Target, a Streptomyces isochorismatase (possibly one domain of it): MAMTLAQLRNDVADVLGEDPADIPDDENLVDYGLDSVRLMSLAGRWNRDHGIEVAVTDLSEEPALEKWAVLLGVTG

Starting antibody Fv, numbered sequentially along each chain: VH: EVQLVESGGDLVKPGGSLKLSCAASRFDEDVIVESWVRQTPDKRLEWVATIRKSGSRKYYPDSVKGRFTISRDNAKNTLYLQMSSLRSEDTAMYYCARFARGALEYWGQGTSVTVSS VL: DVVMTQTPLSLPVSLGDQASISCRSSQSFLDILAGNRLHWYLQKPGQSPKVLMYKVSERASGVSDRFSGSGSGTDFTLKISRVEAEDLGVYFCSQVLYLQYTFGAGTKLELK

The two are predicted to dock like this:
């Protein structure tokens, strides 16, 4: 099942413990509390819930919502 | 260029209260995190409060927790710091600042608070 | 709580000198993703602080390549290859963790 942009934002907000409105679109999520543990949790969730196989290293190169939307094939 | 302008600094007696304001020269929907930082007379910088855009999370150091409340009015594009139970060690120049790129990238000019008998 | 210790607190120089400012954190936070979240600020006389360096070594826009930052873990250094009059002021290191900030006491760069 394809992931939506809303699902992506909500998953990120959930692992950070933040309101979805407080997740920037184009800034580095590390500056907003993302760390390697939370990143691995997201990757596992997306594999389990959507069948997405994405390398943690690819997610970590530019950990921003907009970049992840492209990498994950997010649909509207 | 964004300009941040603090106001509301004053001379107050110990135990008093004061509310500081920070107005931005223009609205910026992309601002997610704002903070207050103070500079004491010995020129040391001390962070005193942070708020996220939604207002859902507020952060304070132990030195001001329970006495200071950060808030914002998104409709007015204004950040506030409500200070109560003021002490002489709260005497400082108070700056508002906006977070970007992992740091406090934009700072106002400051507003002076003096707590003295 | 994280304590940031800067040395020296006062650094008298002549124009053209090299300058070196150290910052030590009481706590090491090393995360392979997060890296080092150590920043440098400069406060020139009569002005508000301004970001000089992001994340140890990334110069802010408009900052001369005479400035360089290095370090990791608990020990960080800011270097100025040739001090100019516009560099005078107070330098602060700062670490941020979960949007909570700690500043060093500052290093005043001043003329001899």
């Amino acid at each position: 099942m394809a992931m939506t942009l809303a699902q992506l934002r909500n998953d990120v907000a959930d692992v950070l413990g933040e309101d979805p409105a407080d997740i920037p679109d184009d800034e580095n999520l590390v500056d907003y509390g993302l760390d390697s543990v939370r990143l691995m949790s997201l990757a596992g969730r997306w594999n389990r819930d959507h069948g997405i196989e994405v390398a943690v290293t690819d997610l970590s190169e530019e950990p921003a919502l907009e970049k992840w939307a492209v990498l994950l094939g997010v649909t509207g | 260029e964004v300009q941040l302008v603090e106001s509301g600094g004053d001379l107050v007696k110990p135990g008093g209260s004061l509310k500081l304001s920070c107005a931005a020269s223009r609205f910026d929907e992309d601002v997610i995190v704002e903070s207050w930082v103070r500079q004491t007379p010995d020129k040391r910088l001390e962070w005193v409060a942070t708020i996220r855009k939604s207002g859902s999370r507020k952060y304070y150091p132990d030195s001001v927790k329970g006495r200071f409340t950060i808030s914002r009015d998104n409709a007015k594009n204004t950040l506030y710091l409500q200070m109560s139970s003021l002490r002489s060690e709260d005497t400082a120049m108070y700056y508002c600042a906006r977070f970007a790129r992992g740091a406090l990238e934009y700072w106002g000019q400051g507003t002076s608070v003096t707590v003295s008998s | 709580d994280v304590v940031m210790t800067q040395t020296p607190l006062s650094l008298p120089v002549s124009l053209g000198d090299q300058a070196s400012i150290s910052c030590r954190s009481s706590q090491s936070f090393l995360d392979i993703l997060a890296g080092n979240r150590l920043h440098w600020y400069l406060q020139k006389p009569g002005q508000s602080p301004k970001v000089l360096m992001y994340k140890v070594s990334e110069r802010a826009s408009g900052v001369s390549d005479r400035f360089s930052g290095s370090g990791s873990g608990t020990d960080f250094t800011l270097k100025i290859s040739r001090v100019e009059a516009e560099d005078l002021g107070v330098y602060f290191c700062s670490q941020v963790l979960y949007l909570q900030y700690t500043f060093g006491a500052g290093t005043k760069l001043e003329l001899k």

The target site combines acidic residues (E18, D19, D22, E27, D31, D35) with Y32 and a largely nonpolar patch around V30, L34 and L39. All structures and binding outcomes here are computed, not measured.

## Candidate 1

Problem: Heavy-chain R52 salt-bridges target E18 and touches D22; light-chain Y98 has no stable contact. Predict the consequence of heavy-chain R52T + light-chain Y98L for engagement.

Solution: Probably stronger engagement. T52 trades the salt bridge for a hydrogen bond to target D22, which may suit a short hydroxyl side chain. Light-chain L98 grazes target R38. This becomes the working design.

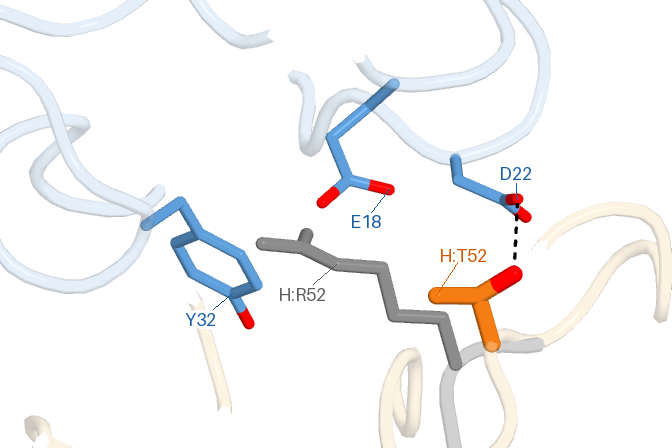
Heavy-chain R52T beside target E18, D22 and Y32, with the old side chain gray, the new orange and the target blue. In every panel, a dashed line is a polar contact in that particular model; the description keeps to bonds found in a majority of the models.

## Candidate 2

Problem: Heavy-chain R101 and G102 graze target D31; light-chain L33 nestles against target V30, L34, D35, S36, L39 and S60. Is heavy-chain R101Y + G102F + light-chain L33P a good idea?

Solution: Bad idea; predicted binding drops sharply, with no reliable placement. Proline may spoil leucine's broad packing, or the rings may crowd the interface.

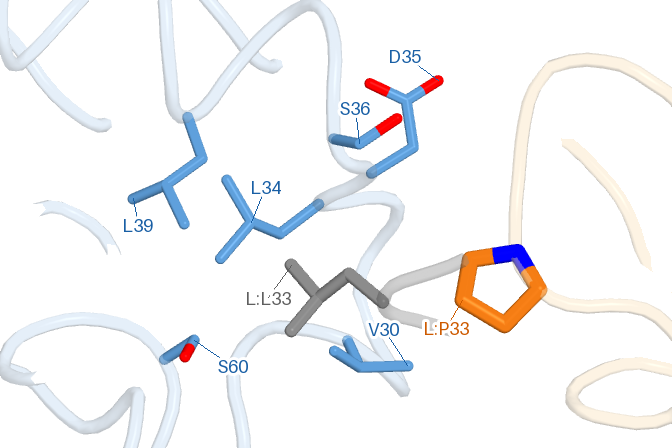
Light-chain L33P, overlaid on the earlier pose, near target V30, L34 and L39.

## Candidate 3

Problem: Heavy-chain Y59 hydrogen-bonds target E18, heavy-chain F99 contacts target D31 and Y32, and light-chain D31 hydrogen-bonds target S36. Does heavy-chain Y59F + F99L + light-chain D31E weaken the interaction?

Solution: Yes, greatly, in the prediction, and the pose becomes uncertain. Removing a hydroxyl, losing a ring or lengthening an acid near target D35 could each contribute.

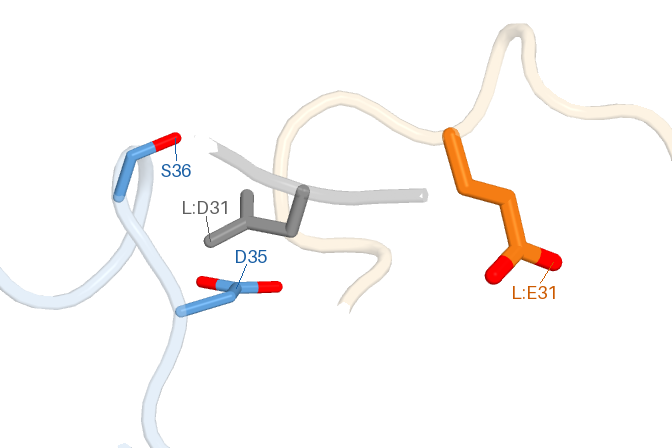
Light-chain D31E, overlaid on the earlier pose, near target D35 and S36.

## Candidate 4

Problem: Heavy-chain R101 grazes target D31, light-chain L99 grazes target E18, and light-chain V56 has no stable contact. Suppose heavy-chain R101K + light-chain V56A + L99F were present. Would binding be poorer?

Solution: No, it is predicted to improve. Light-chain F99 meets target Y32, a plausible aromatic pairing, while heavy-chain R57 gains a salt bridge to target E18. All three changes enter the working design.

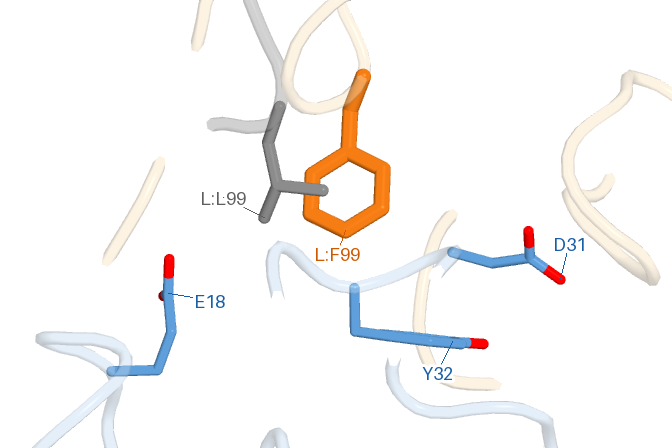
Light-chain L99F near target E18, D31 and Y32.

## Candidate 5

Problem: Light-chain K55 salt-bridges target D31, and light-chain F99 rests on target Y32. What does light-chain K55R + F99W do to binding?

Solution: It weakens predicted binding. Both contacts survive and W99 hydrogen-bonds target E18, but heavy-chain I32 and G102 lose contacts with target D22 and D31, respectively. The larger side chains may displace the heavy chain.

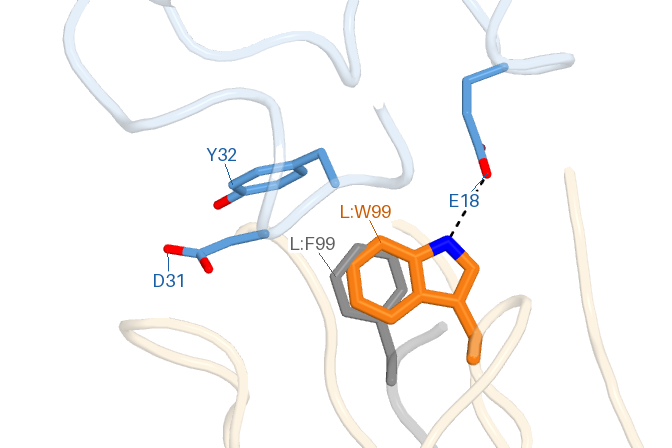
Light-chain F99W near target E18, D31 and Y32.

## Candidate 6

Problem: Heavy-chain R57 salt-bridges target E18 and hydrogen-bonds G17's backbone; light-chain I32 grazes target S36. Predict the consequence of heavy-chain R57M + light-chain I32L.

Solution: Probably weaker engagement. Light-chain L32 behaves much like isoleucine, but neutral M57 forms neither polar bond, the likelier cost.

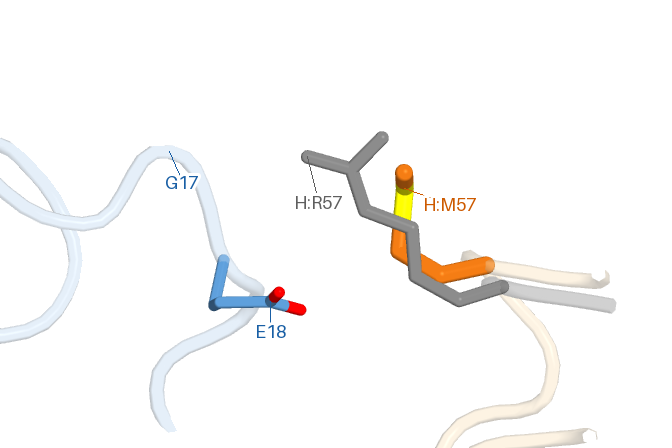
Heavy-chain R57M beside target G17 and E18.

## Candidate 7

Problem: Heavy-chain I32 lies against target D22 and Y32, and light-chain F99 against that same tyrosine. Heavy-chain I32D + light-chain F99G: good idea or bad?

Solution: Bad idea; predicted binding falls steeply and no dependable pose emerges. The changes probably strip nonpolar cover from target Y32 while putting an acid beside D22.

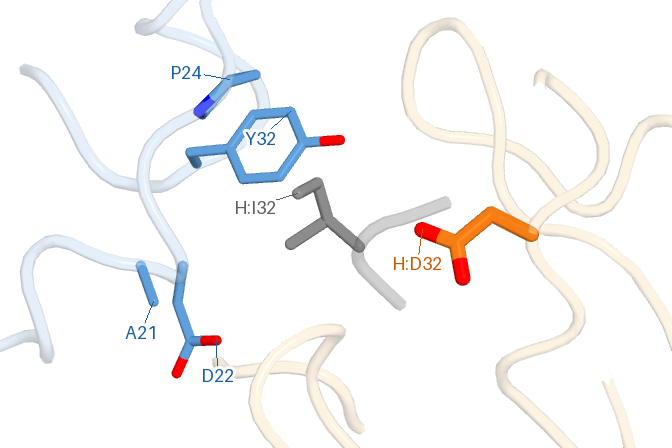
Heavy-chain I32D, overlaid on the earlier pose, near target D22, P24 and Y32.

## Candidate 8

Problem: Heavy-chain T52 hydrogen-bonds target D22; light-chain F99 touches target Y32. Does heavy-chain T52Y + light-chain F99V weaken the interaction?

Solution: Yes, the modelled interaction weakens. Y52 hydrogen-bonds target E18 instead, heavy-chain S56 also loses its bond to D22, and valine seems too short to reach Y32.

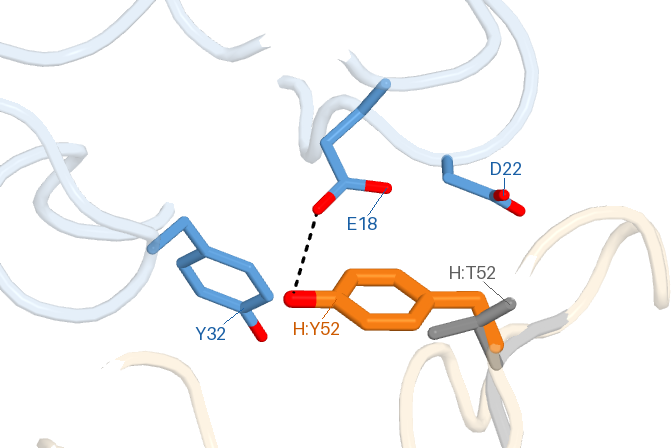
Heavy-chain T52Y near target E18, D22 and Y32.

## Candidate 9

Problem: Heavy-chain R57 holds target G17 and E18; heavy-chain G102 makes a backbone hydrogen bond to target D31. With heavy-chain R57K + G102E, would binding be poorer?

Solution: Yes, far poorer, by prediction. E102 presses its negative charge against target D31, suggesting repulsion. K57 keeps the G17 bond but lacks the salt bridge, and heavy-chain I32 loses its packing.

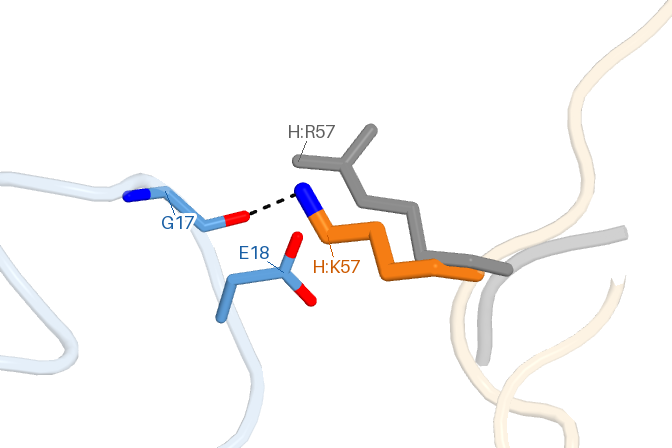
Heavy-chain R57K beside target G17 and E18.

## Candidate 10

Problem: Heavy-chain A100 grazes target E27, light-chain A34 grazes target V30 and L34, and light-chain F99 contacts target Y32. What does heavy-chain A100V + light-chain A34G + F99L do?

Solution: It lowers expected affinity. Light-chain G34 loses contact, and leucine, though still touching target Y32, may complement it less well than a flat ring.

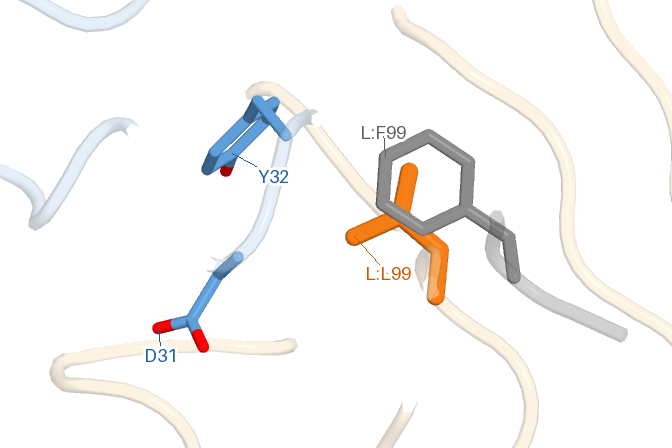
Light-chain F99L near target D31 and Y32.

## Candidate 11

Problem: Heavy-chain D30 has no stable contact, heavy-chain R57 bonds to target G17 and E18, and light-chain I32 grazes target S36. Predict the consequence of heavy-chain D30S + R57K + light-chain I32F.

Solution: Probably stronger engagement. K57 keeps both bonds, so lysine alone is unlikely to explain candidate 9. Light-chain F32 merely brushes target S60. The contacts leave the gain unexplained, though removing an acid may help against this acidic site. This is the new working design.

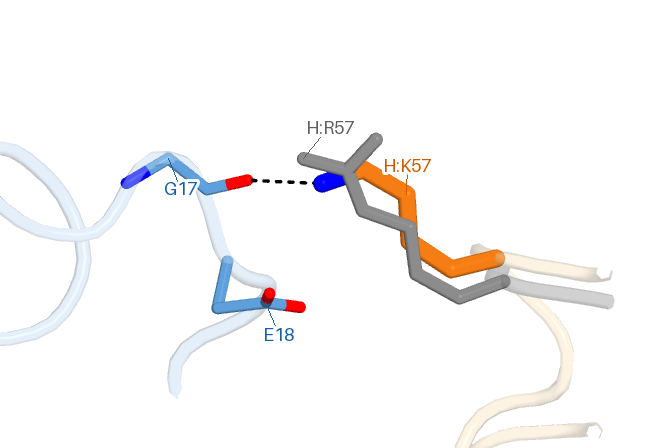
Heavy-chain R57K with target G17 and E18.

## Candidate 12

Problem: Heavy-chain V31 has no stable contact, K53's backbone hydrogen-bonds target D22, and K57 holds target G17 and E18. Is heavy-chain V31K + K53R + K57R a good idea?

Solution: Bad idea; computed binding drops. R53 salt-bridges target E27 and covers D22, P24 and Y32, apparently displacing heavy-chain I32 from all three. R57 lacks the E18 salt bridge.

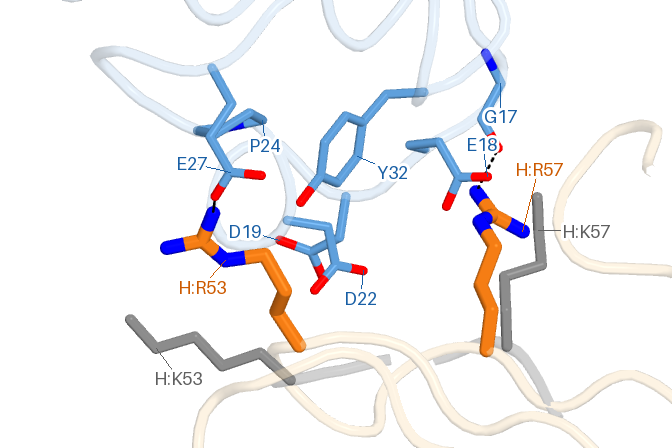
Heavy-chain K53R + K57R near target E18, D22, P24, E27 and Y32.

## Candidate 13

Problem: Heavy-chain E29 has no stable contact; heavy-chain K57 bonds to target G17 and E18. Does heavy-chain E29F + K57R weaken the interaction?

Solution: Yes, predicted binding weakens greatly. The E18 salt bridge disappears, as do backbone bonds from heavy-chain K101 and G102 to target E27 and D31. Arginine formed that bridge earlier, so F29, itself without contacts, may be altering the loops.

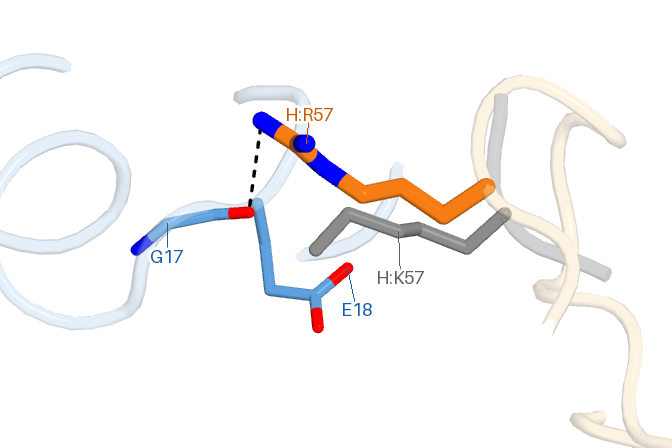
Heavy-chain K57R beside target G17 and E18.

## Candidate 14

Problem: Heavy-chain T52 hydrogen-bonds target D22, light-chain L33 fills the patch around target V30 and L39, and light-chain L98 has no stable contact. Would heavy-chain T52R + light-chain L33I + L98I make a poorer binder?

Solution: Yes, a far poorer one is predicted. R52 regains the salt bridge to target E18 but hydrogen-bonds D22's backbone instead. I33 misses target V30, perhaps because isoleucine branches closer to the backbone.

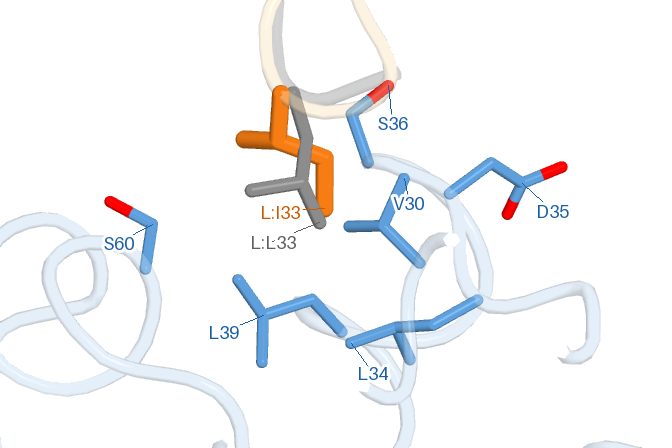
Light-chain L33I near target V30, L34, L39 and S60.

## Candidate 15

Problem: Heavy-chain A100 grazes target E27; light-chain Q100 and Y101 have no stable contacts. What does heavy-chain A100K + light-chain Q100P + Y101F do?

Solution: It sharply weakens predicted binding. K100 meets target E27 without a salt bridge. Light-chain R37 gains one to target D31, but heavy-chain I32 loses its packing. Lysine's bulk or proline's rigidity may shift the fit.

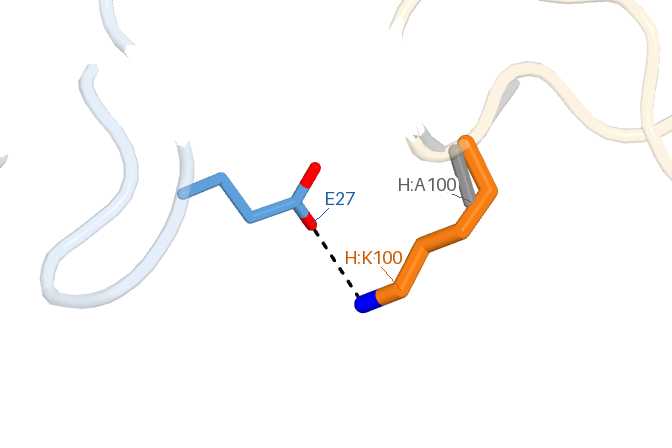
Heavy-chain A100K beside target E27.

## What the target wants

Candidate 11 is best overall, predicted to bind far better than the start, with a confidently modelled interface. It carries heavy-chain D30S + R52T + R57K + R101K and light-chain I32F + V56A + Y98L + L99F.

Final design: VH: EVQLVESGGDLVKPGGSLKLSCAASRFDESVIVESWVRQTPDKRLEWVATITKSGSKKYYPDSVKGRFTISRDNAKNTLYLQMSSLRSEDTAMYYCARFAKGALEYWGQGTSVTVSS VL: DVVMTQTPLSLPVSLGDQASISCRSSQSFLDFLAGNRLHWYLQKPGQSPKVLMYKASERASGVSDRFSGSGSGTDFTLKISRVEAEDLGVYFCSQVLLFQYTFGAGTKLELK

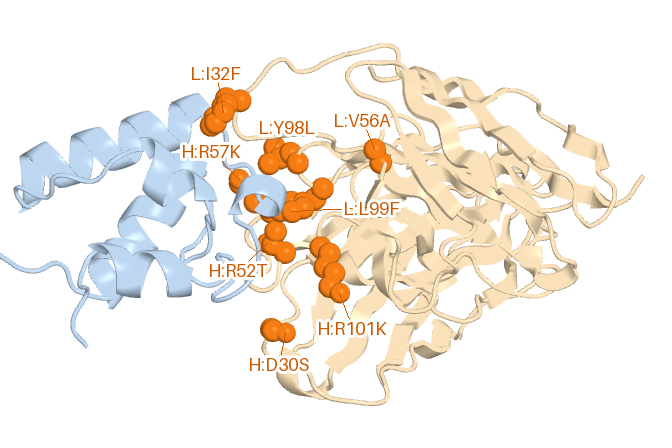
The final complex, with the target pale blue, the binder pale orange and changed side chains as orange spheres.

Changes always came in groups, so individual credit is inferred. The predictions favor nonpolar cover for target Y32 from heavy-chain I32 and phenylalanine at position 99 of both chains, with light-chain L33 filling the V30, L34 and L39 patch.

They favor small hydroxyl side chains around target D22 (heavy-chain T52, S54 and S56) and positive partners for target E18 and D31 (heavy-chain K57 and light-chain K55). Light-chain D31 hydrogen-bonds target S36, while the backbones of heavy-chain K53, K101 and G102 hold target D22, E27 and D31.

They disfavor new acids facing target acids, bulk at heavy-chain 52, 100 or 102, prolines at light-chain 33 or 100, and extra salt bridges that come at the expense of heavy-chain I32's packing.